# Mutations in a minibinder against adenine phosphoribosyltransferase

The target is adenine phosphoribosyltransferase from Bacillus mycoides.

Target sequence: MDFKQHIAIVPDYPKEGIVFKDITPLMNDGKAYKAATDAIVEYANKRDIDVVVGPEARGFIIGCPVSYALEVGFAPVRKLGKLPREVITVDYGKEYGTDVLTIHKDAIKPGQRVLITDDLLATGGTIEATIKLVEELGGVVAGIAFLVELTYLDGRKMLDGYDVLVLEKY

Starting binder sequence: NEMPEILLRRQALAYDYFRAMETAPEDGVPVIDPSGELNPKSEAGRAMIRLDELVARQKYLESQ

The predicted pose of the binder on its target:
């Protein structure tokens, strides 16, 4: 399927001169959303996935239907302070400050094979941090799936050595 | 010159801002403070402040 027909191009959002890619129409089209989910499930079925991990919020939207179809669990990654119970944390730097992401300490058992999902690969900071959380728990990142890659932001460089699925590229 | 990098960083910051707005805590720091200014205590606020700085830099370079 050509998923670009379901991705809105929003000029001048959030500021003049930005060309924003919005995946909301894809999620709101039942056939397109199913087709995207099925493509990720097919990818995951070849990789012996034990658990799906996704960062908030759109990583949940992508990962939860995949987790359901695979009959495996889903573990969320959220900003510091948003998960109850014991977590592990990761810091990563951005030009406007440091961000902190967390996962439950018991989310992944050592040796479990993990699929990481998110909607869009931009600069790769969020996915890099998510990988670190998974690997700190002893998980094996067996695959990473995105709906969209913004190739001009070169986030793929953060993923050298990982297996990556991308459904659409800009 | 630095213009191509500024243009790419602006796009990246827009997506950072969007994700930060989406993931803000329910009882977290507001993006706009009570005075109506972007709040540097907010992650989304910091991303937009930085984006605004790059827009200003771009406009300066275009005027040279």
């Amino acid at each position: 399927m050509d998923f670009k027909q379901h991705i809105a191009i929003v000029p001048d959002y959030p500021k003049e001169g930005i060309v924003f890619k919005d995946i909301t129409p894809l999620m709101n089209d039942g056939k397109a959303y199913k087709a995207a989910t099925d493509a990720i499930v097919e990818y995951a079925n070849k990789r012996d996935i034990d658990v799906v991990v996704g960062p908030e919020a759109r990583g949940f939207i992508i990962g939860c239907p995949v987790s359901y179809a695979l009959e495996v669990g889903f573990a969320p990654v959220r900003k510091l302070g948003k998960l109850p119970r014991e977590v592990i944390t990761v810091d990563y730097g951005k030009e406007y400050g440091t961000d902190v992401l967390t996962i439950h300490k018991d989310a992944i058992k050592p040796g479990q094979r993990v699929l990481i999902t998110d909607d869009l690969l931009a600069t790769g900071g969020t996915i890099e941090a998510t990988i670190k959380l998974v690997e700190e728990l002893g998980g094996v990142v067996a695959g990473i799936a995105f709906l969209v890659e913004l190739t001009y932001l070169d986030g793929r460089k953060m993923l050298d050595g990982y297996d990556v699925l991308v459904l659409e590229k800009y | 010159n630095e213009m191509p990098e500024i243009l790419l960083r602006r796009q990246a910051l827009a997506y950072d801002y969007f994700r930060a707005m989406e993931t803000a805590p329910e009882d977290g720091v507001p993006v706009i403070d009570p005075s109506g200014e972007l709040n540097p205590k907010s992650e989304a606020g910091r991303a937009m402040i930085r984006l605004d700085e790059l827009v200003a830099r771009q406009k300066y370079l275009e005027s040279q």

All structures here are predicted, and the binding outcomes are computed from them rather than measured.

## Candidate 1: alanine 20 to glutamate

Ala20, in the binder's first helix, makes no lasting contact with the target. With glutamate here, the binder is predicted to end up binding far worse. The complex cannot be modelled reliably, so no contacts explain the loss. The starting design remains the running best.

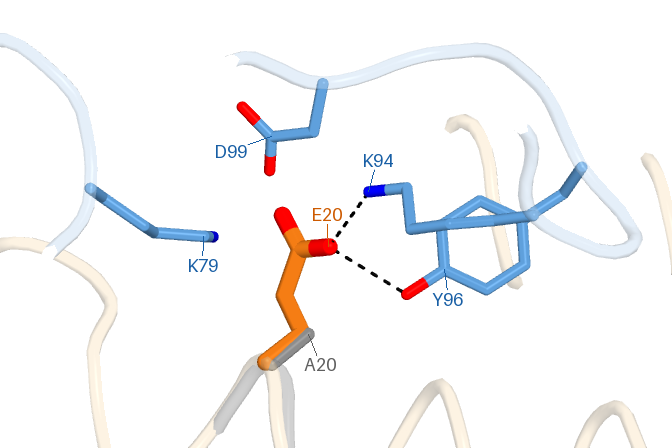
Binder alanine 20 (gray) to glutamate (orange), with target Lys79, Lys94, Tyr96 and Asp99 in blue. The close-ups each come from a single predicted structure, whose polar contacts are dashed; some don't hold up in repeat predictions, and the text doesn't count them.

## Candidate 2: leucine 51 to isoleucine

Leu51, in the binder's second helix, rests against target Lys15. What isoleucine does, in essence, is leave predicted binding as it was. It meets the same lysine, which suggests that either isomer supplies enough nonpolar surface. Leucine stays.

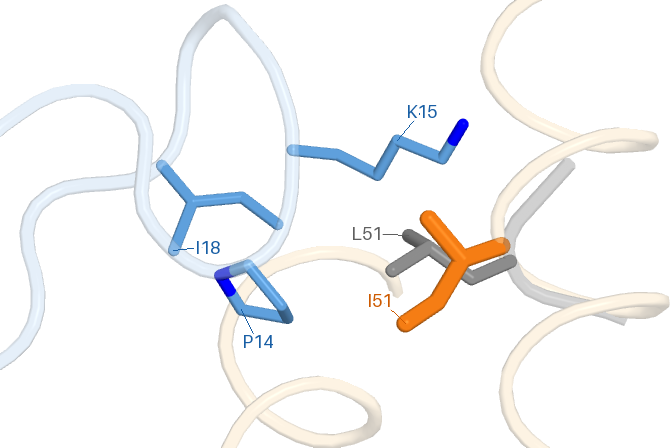
Binder leucine 51 to isoleucine, with target Pro14, Lys15 and Ile18.

## Candidate 3: leucine 13 to lysine

The binder's Leu13, in the first helix, lies against target loop residues Glu95 and Tyr96. Grafting lysine onto the running best loosens its predicted grip. No dependable binding arrangement emerges, so any reason is tentative: burying a charge may cost more than the nearby glutamate repays. The mutation is dropped.

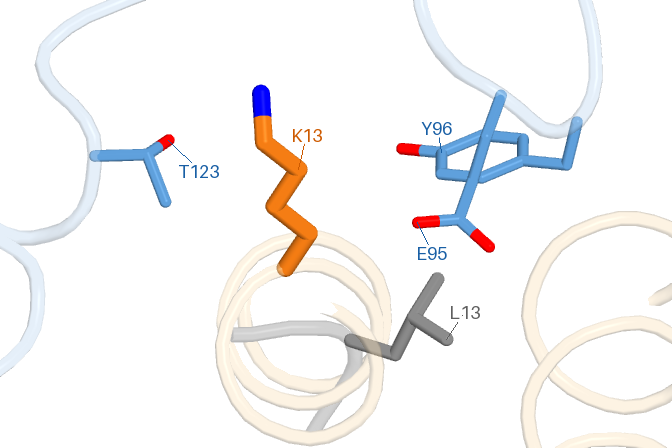
Binder leucine 13 to lysine, overlaid on the earlier design's pose, with target Glu95, Tyr96 and Thr123.

## Candidate 4: proline 25 to alanine

Pro25, late in the binder's first helix, only grazes target Lys82. For the mutation to alanine, the prediction is improved binding, and this candidate becomes the running best.

Ala25 has no persistent target contact, but its surroundings change. Binder Glu26 gains a salt bridge to target Arg78, while also nearing the like-charged target Glu56. Binder Phe18 reaches target Tyr13, and the backbone of binder Thr23 loses its hydrogen bond to target Lys82. Removing proline's constraint probably lets this end of the helix settle more favorably.

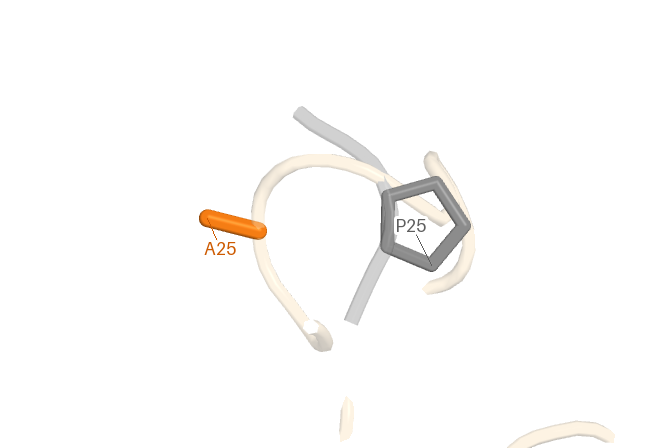
Binder proline 25 to alanine, with the old binder overlaid on the new pose and no target residue near enough to draw.

## Candidate 5: glutamate 22 to phenylalanine

Glu22, in the binder's first helix, lies against Arg58 of a target helix and forms a salt bridge with it. As for phenylalanine, the binder ends up with weaker predicted binding. The ring touches target Ala57, Arg58 and Ile61, and hydrogen bonds shift elsewhere. The added nonpolar contact apparently cannot replace the charge pair, and glutamate is kept.

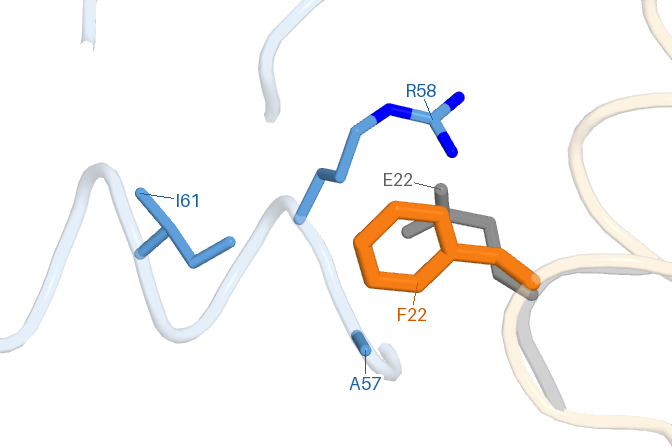
Binder glutamate 22 to phenylalanine, with target Ala57, Arg58 and Ile61.

## Candidate 6: arginine 46 to leucine

From the binder's second helix, Arg46 leans on target Tyr96, hydrogen-bonds to its backbone and forms a salt bridge with target Asp99. What leucine does is reduce predicted binding. It still touches Tyr96 but can make neither polar interaction, a loss that seems to outweigh new polar contacts elsewhere. Arginine stays.

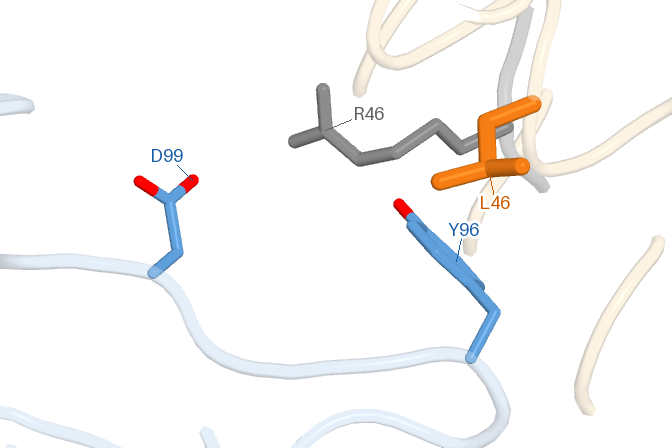
Binder arginine 46 to leucine, with target Tyr96 and Asp99.

## Candidate 7: arginine 46 to tyrosine

The same binder arginine, with its links to target Tyr96 and Asp99, now gives way to an aromatic residue. Placing tyrosine in the running best loosens its modelled hold. The ring contacts target Tyr96, but its hydroxyl does not recover the backbone hydrogen bond, and the salt bridge is absent. Both replacements suggest that touching this loop is not enough without arginine's polar end, which is retained.

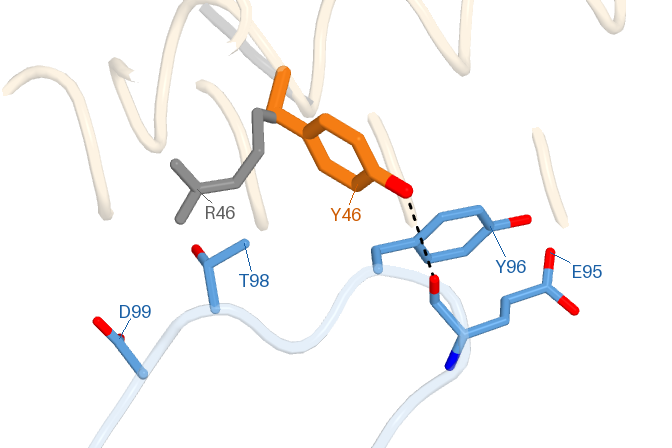
Binder arginine 46 to tyrosine, with target Glu95, Tyr96, Thr98 and Asp99.

## Candidate 8: threonine 23 to glutamine

Thr23, in the binder's first helix, touches target Glu56 and hydrogen-bonds to target Lys79. With glutamine, computed binding is about level with the running best. The longer side chain rests against both residues without the hydrogen bond, so that bond may be worth little or be offset by the new contact. Threonine remains.

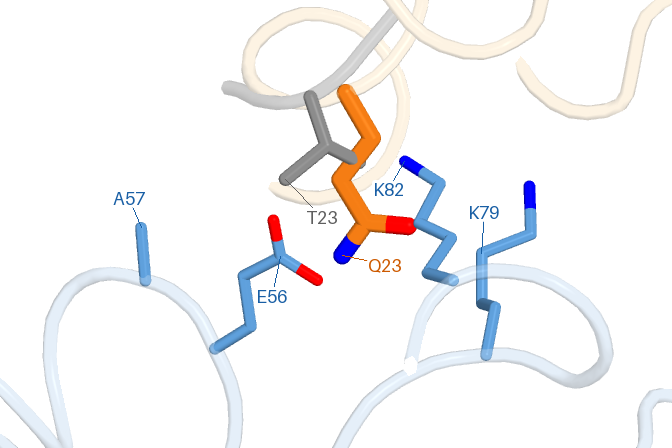
Binder threonine 23 to glutamine, with target Glu56, Ala57, Lys79 and Lys82.

## Candidate 9: glutamate 43 to lysine

Glu43, in the binder's second helix, forms a salt bridge with target Lys79 but also sits against the like-charged target Asp99. With the charge reversed, the binder is expected to bind worse. Lys43 pairs with Asp99 instead, while binder Asp16 and Phe18 lose packing against target Lys94 and Tyr13, respectively. A positive charge near the target's lysines may cost more than the new pair gains. The mutation is set aside.

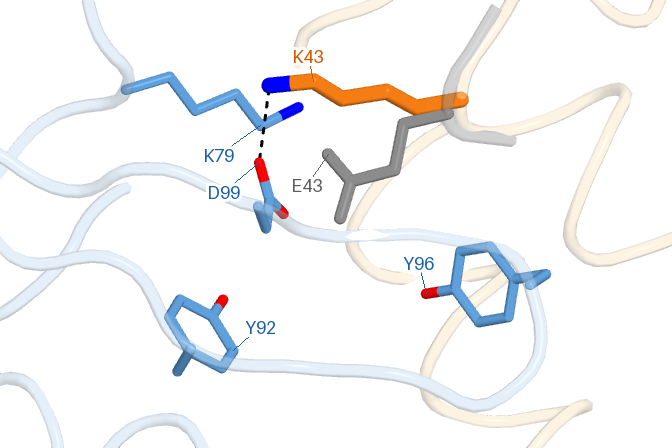
Binder glutamate 43 to lysine, with target Lys79, Tyr92, Tyr96 and Asp99.

## Candidate 10: alanine 20 to glutamate

In the running best, which carries Ala25, binder Ala20 just brushes target Lys79. The effect of glutamate here is to boost predicted binding, and the mutation is carried forward.

Glu20 forms salt bridges with target Lys79 and Lys94, and both touches and hydrogen-bonds to target Tyr96. These gains appear to outweigh the nearby negative charge of target Asp99, along with the loss of binder Asp16's salt bridge to Lys94 and binder Thr23's hydrogen bond to Lys79. The same mutation fares far worse in candidate 1, which differs only in having Pro25. Alanine there plausibly lets the helix present the glutamate to the lysines.

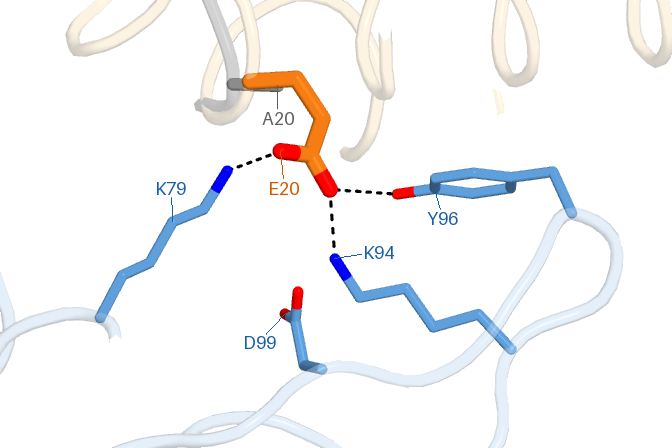
Binder alanine 20 to glutamate, with target Lys79, Lys94, Tyr96 and Asp99.

## Candidate 11: glutamine 11 to aspartate

Gln11, in the binder's first helix, hydrogen-bonds to the target backbone at Gly17 and Val19 and touches target Ile18 and Tyr152. Grafting aspartate onto the running best improves its predicted grip, and this candidate takes its place.

Asp11 gives up the backbone bonds but stays against Tyr152 and now hydrogen-bonds to it. Binder Leu51 and Val55 gain contact with target Ile18 and Lys15, respectively, while binder Ala12 leaves target Leu153. A carboxylate is a good partner for a tyrosine hydroxyl, and the shorter side chain may also let the target loop settle against the second helix.

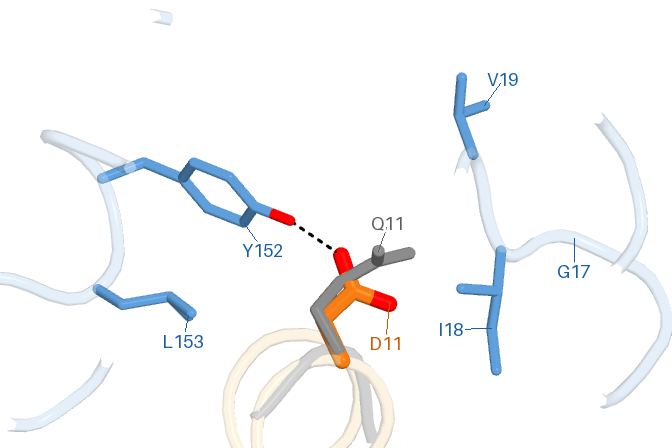
Binder glutamine 11 to aspartate, with target Gly17, Ile18, Val19, Tyr152 and Leu153.

## Candidate 12: leucine 8 to valine

Leu8, early in the binder's first helix, rests on Tyr152 and Leu153 of a target helix. For valine, the prediction is essentially unchanged binding. The smaller side chain only skims those residues, suggesting that close packing here contributes little. Leucine is kept.

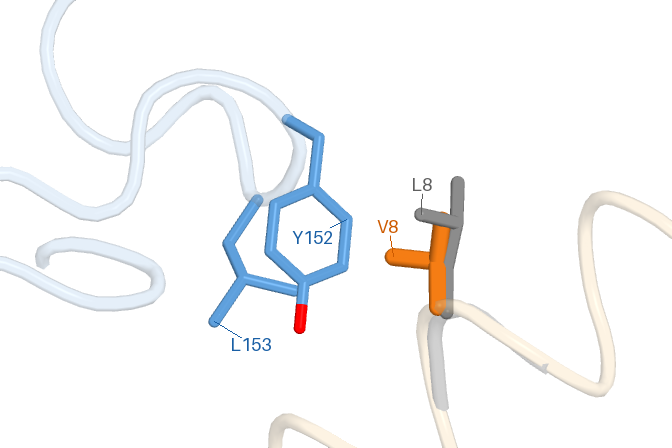
Binder leucine 8 to valine, with target Tyr152 and Leu153.

## Candidate 13: glutamate 43 to threonine

Binder Glu43 now forms salt bridges with target Lys79 and Lys94, still close to target Asp99. As for threonine, the binder is predicted to bind about as well as before. Thr43 trades the bridges for contact with target Tyr96. They may be dispensable because binder Glu20 engages the same lysines, and a neutral residue avoids the repulsion suspected with lysine. The running best keeps Glu43.

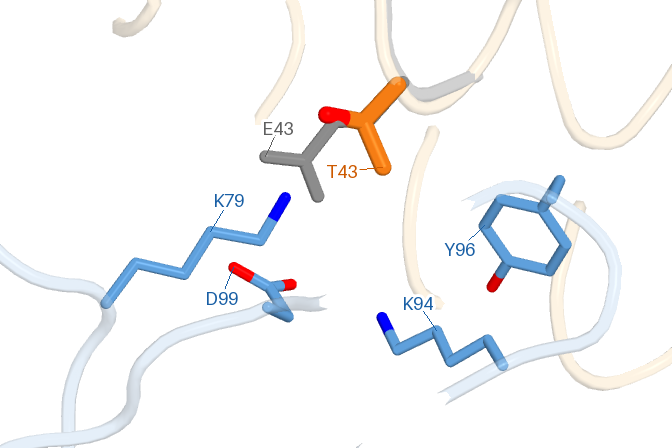
Binder glutamate 43 to threonine, with target Lys79, Lys94, Tyr96 and Asp99.

## Candidate 14: alanine 14 to leucine

Ala14, in the binder's first helix, sits against target loop residues Pro14 and Ile18. What leucine does is sharply reduce predicted binding. It keeps those contacts and reaches target Phe20, but binder Arg10 and Tyr17 lose their packing against the loop, and binder Phe18 shifts from target Arg58 toward target Tyr13 and Pro14. The extra bulk probably disrupts a close fit. Alanine stays.

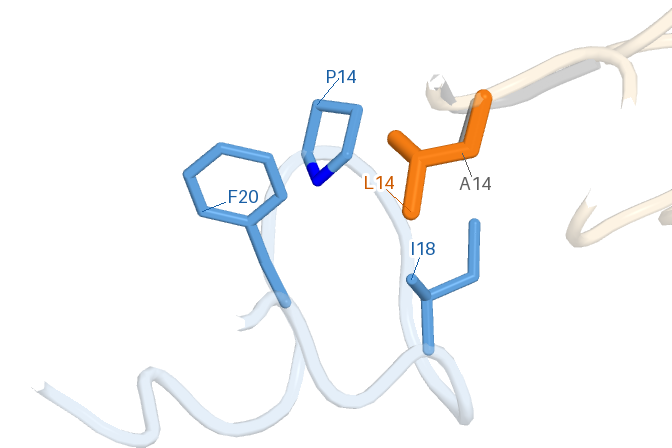
Binder alanine 14 to leucine, with target Pro14, Ile18 and Phe20.

## Candidate 15: tyrosine 15 to arginine

Tyr15, in the binder's first helix, nestles among target Phe20, Leu120 and Leu150 and hydrogen-bonds to the backbone of target Lys21. Introducing arginine into the running best loosens its computed grip. Arginine keeps the same partners, so these contacts alone do not explain the loss. A charged, flexible side chain likely suits this nonpolar pocket less well than a ring. Tyrosine is retained.

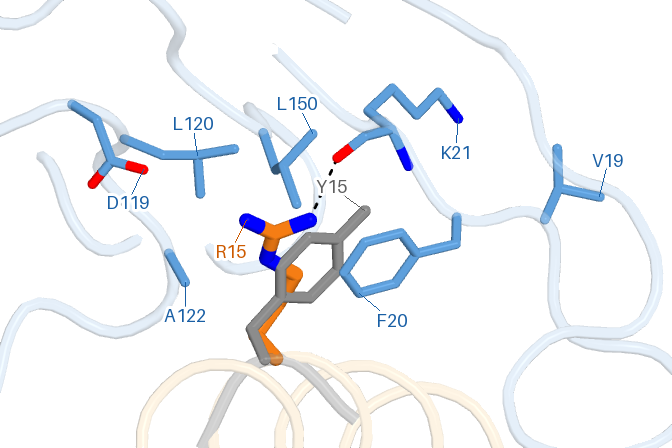
Binder tyrosine 15 to arginine, with target residues including Phe20, Lys21, Leu120 and Leu150.

## Candidate 16: tyrosine 17 to tryptophan

Tyr17, in the binder's first helix, lies against target Pro14. With tryptophan, predicted binding roughly matches the running best. The larger ring keeps Pro14 and also reaches target Tyr13, apparently to little benefit. The mutation is not adopted.

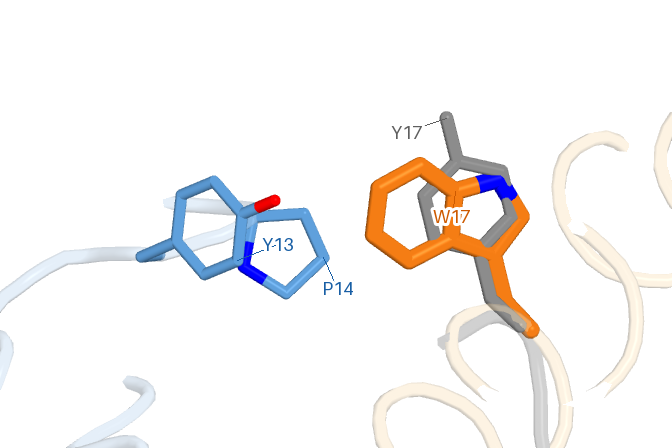
Binder tyrosine 17 to tryptophan, with target Tyr13 and Pro14.

## The resulting design

The best design overall is candidate 11, which combines proline 25 to alanine, alanine 20 to glutamate and glutamine 11 to aspartate. It is predicted to bind far better than the starting design, and its interface is modelled with confidence.

Final binder sequence: NEMPEILLRRDALAYDYFREMETAAEDGVPVIDPSGELNPKSEAGRAMIRLDELVARQKYLESQ

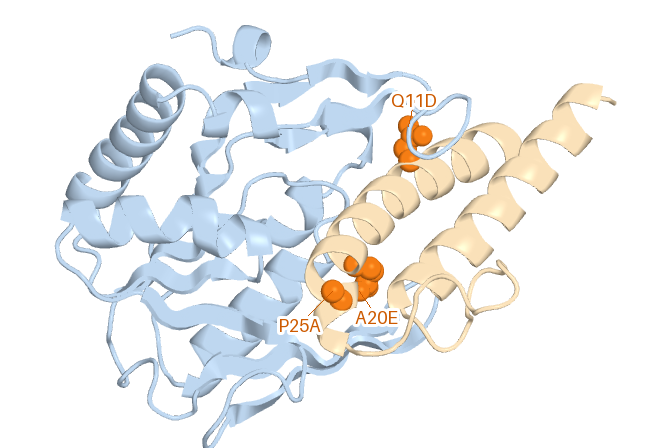
The whole final complex, with the target pale blue, the binder pale orange and the changed binder side chains Asp11, Glu20 and Ala25 as orange spheres.

## What this target wants from a binder

The predictions favor an interface carried mainly by the binder's first helix. Its nonpolar contacts call for a small residue at position 14 against target Pro14 and Ile18, tyrosine at 15 among target Phe20, Leu120 and Leu150, and leucine at 13 beside target Tyr96.

Around these, the predictions favor acidic binder residues: aspartate at 11 for target Tyr152, glutamate at 22 for target Arg58, and glutamate at 20 for target Lys79 and Lys94, provided that alanine replaces proline at 25. On the second helix, arginine at 46 is preferred, probably for its polar hold on the target's Tyr96 loop. Binder Arg19 pairs with target Asp118 and Asp119, though its contribution is untested.

Binder positions 8, 17, 23 and 51 tolerate the replacements tried, and 43 accepts threonine in a design carrying Glu20. The predictions disfavor bulk at 14, positive charge at 13, 15 or 43, hydrophobic or aromatic replacements for the charged residues at 22 and 46, and Glu20 alongside Pro25.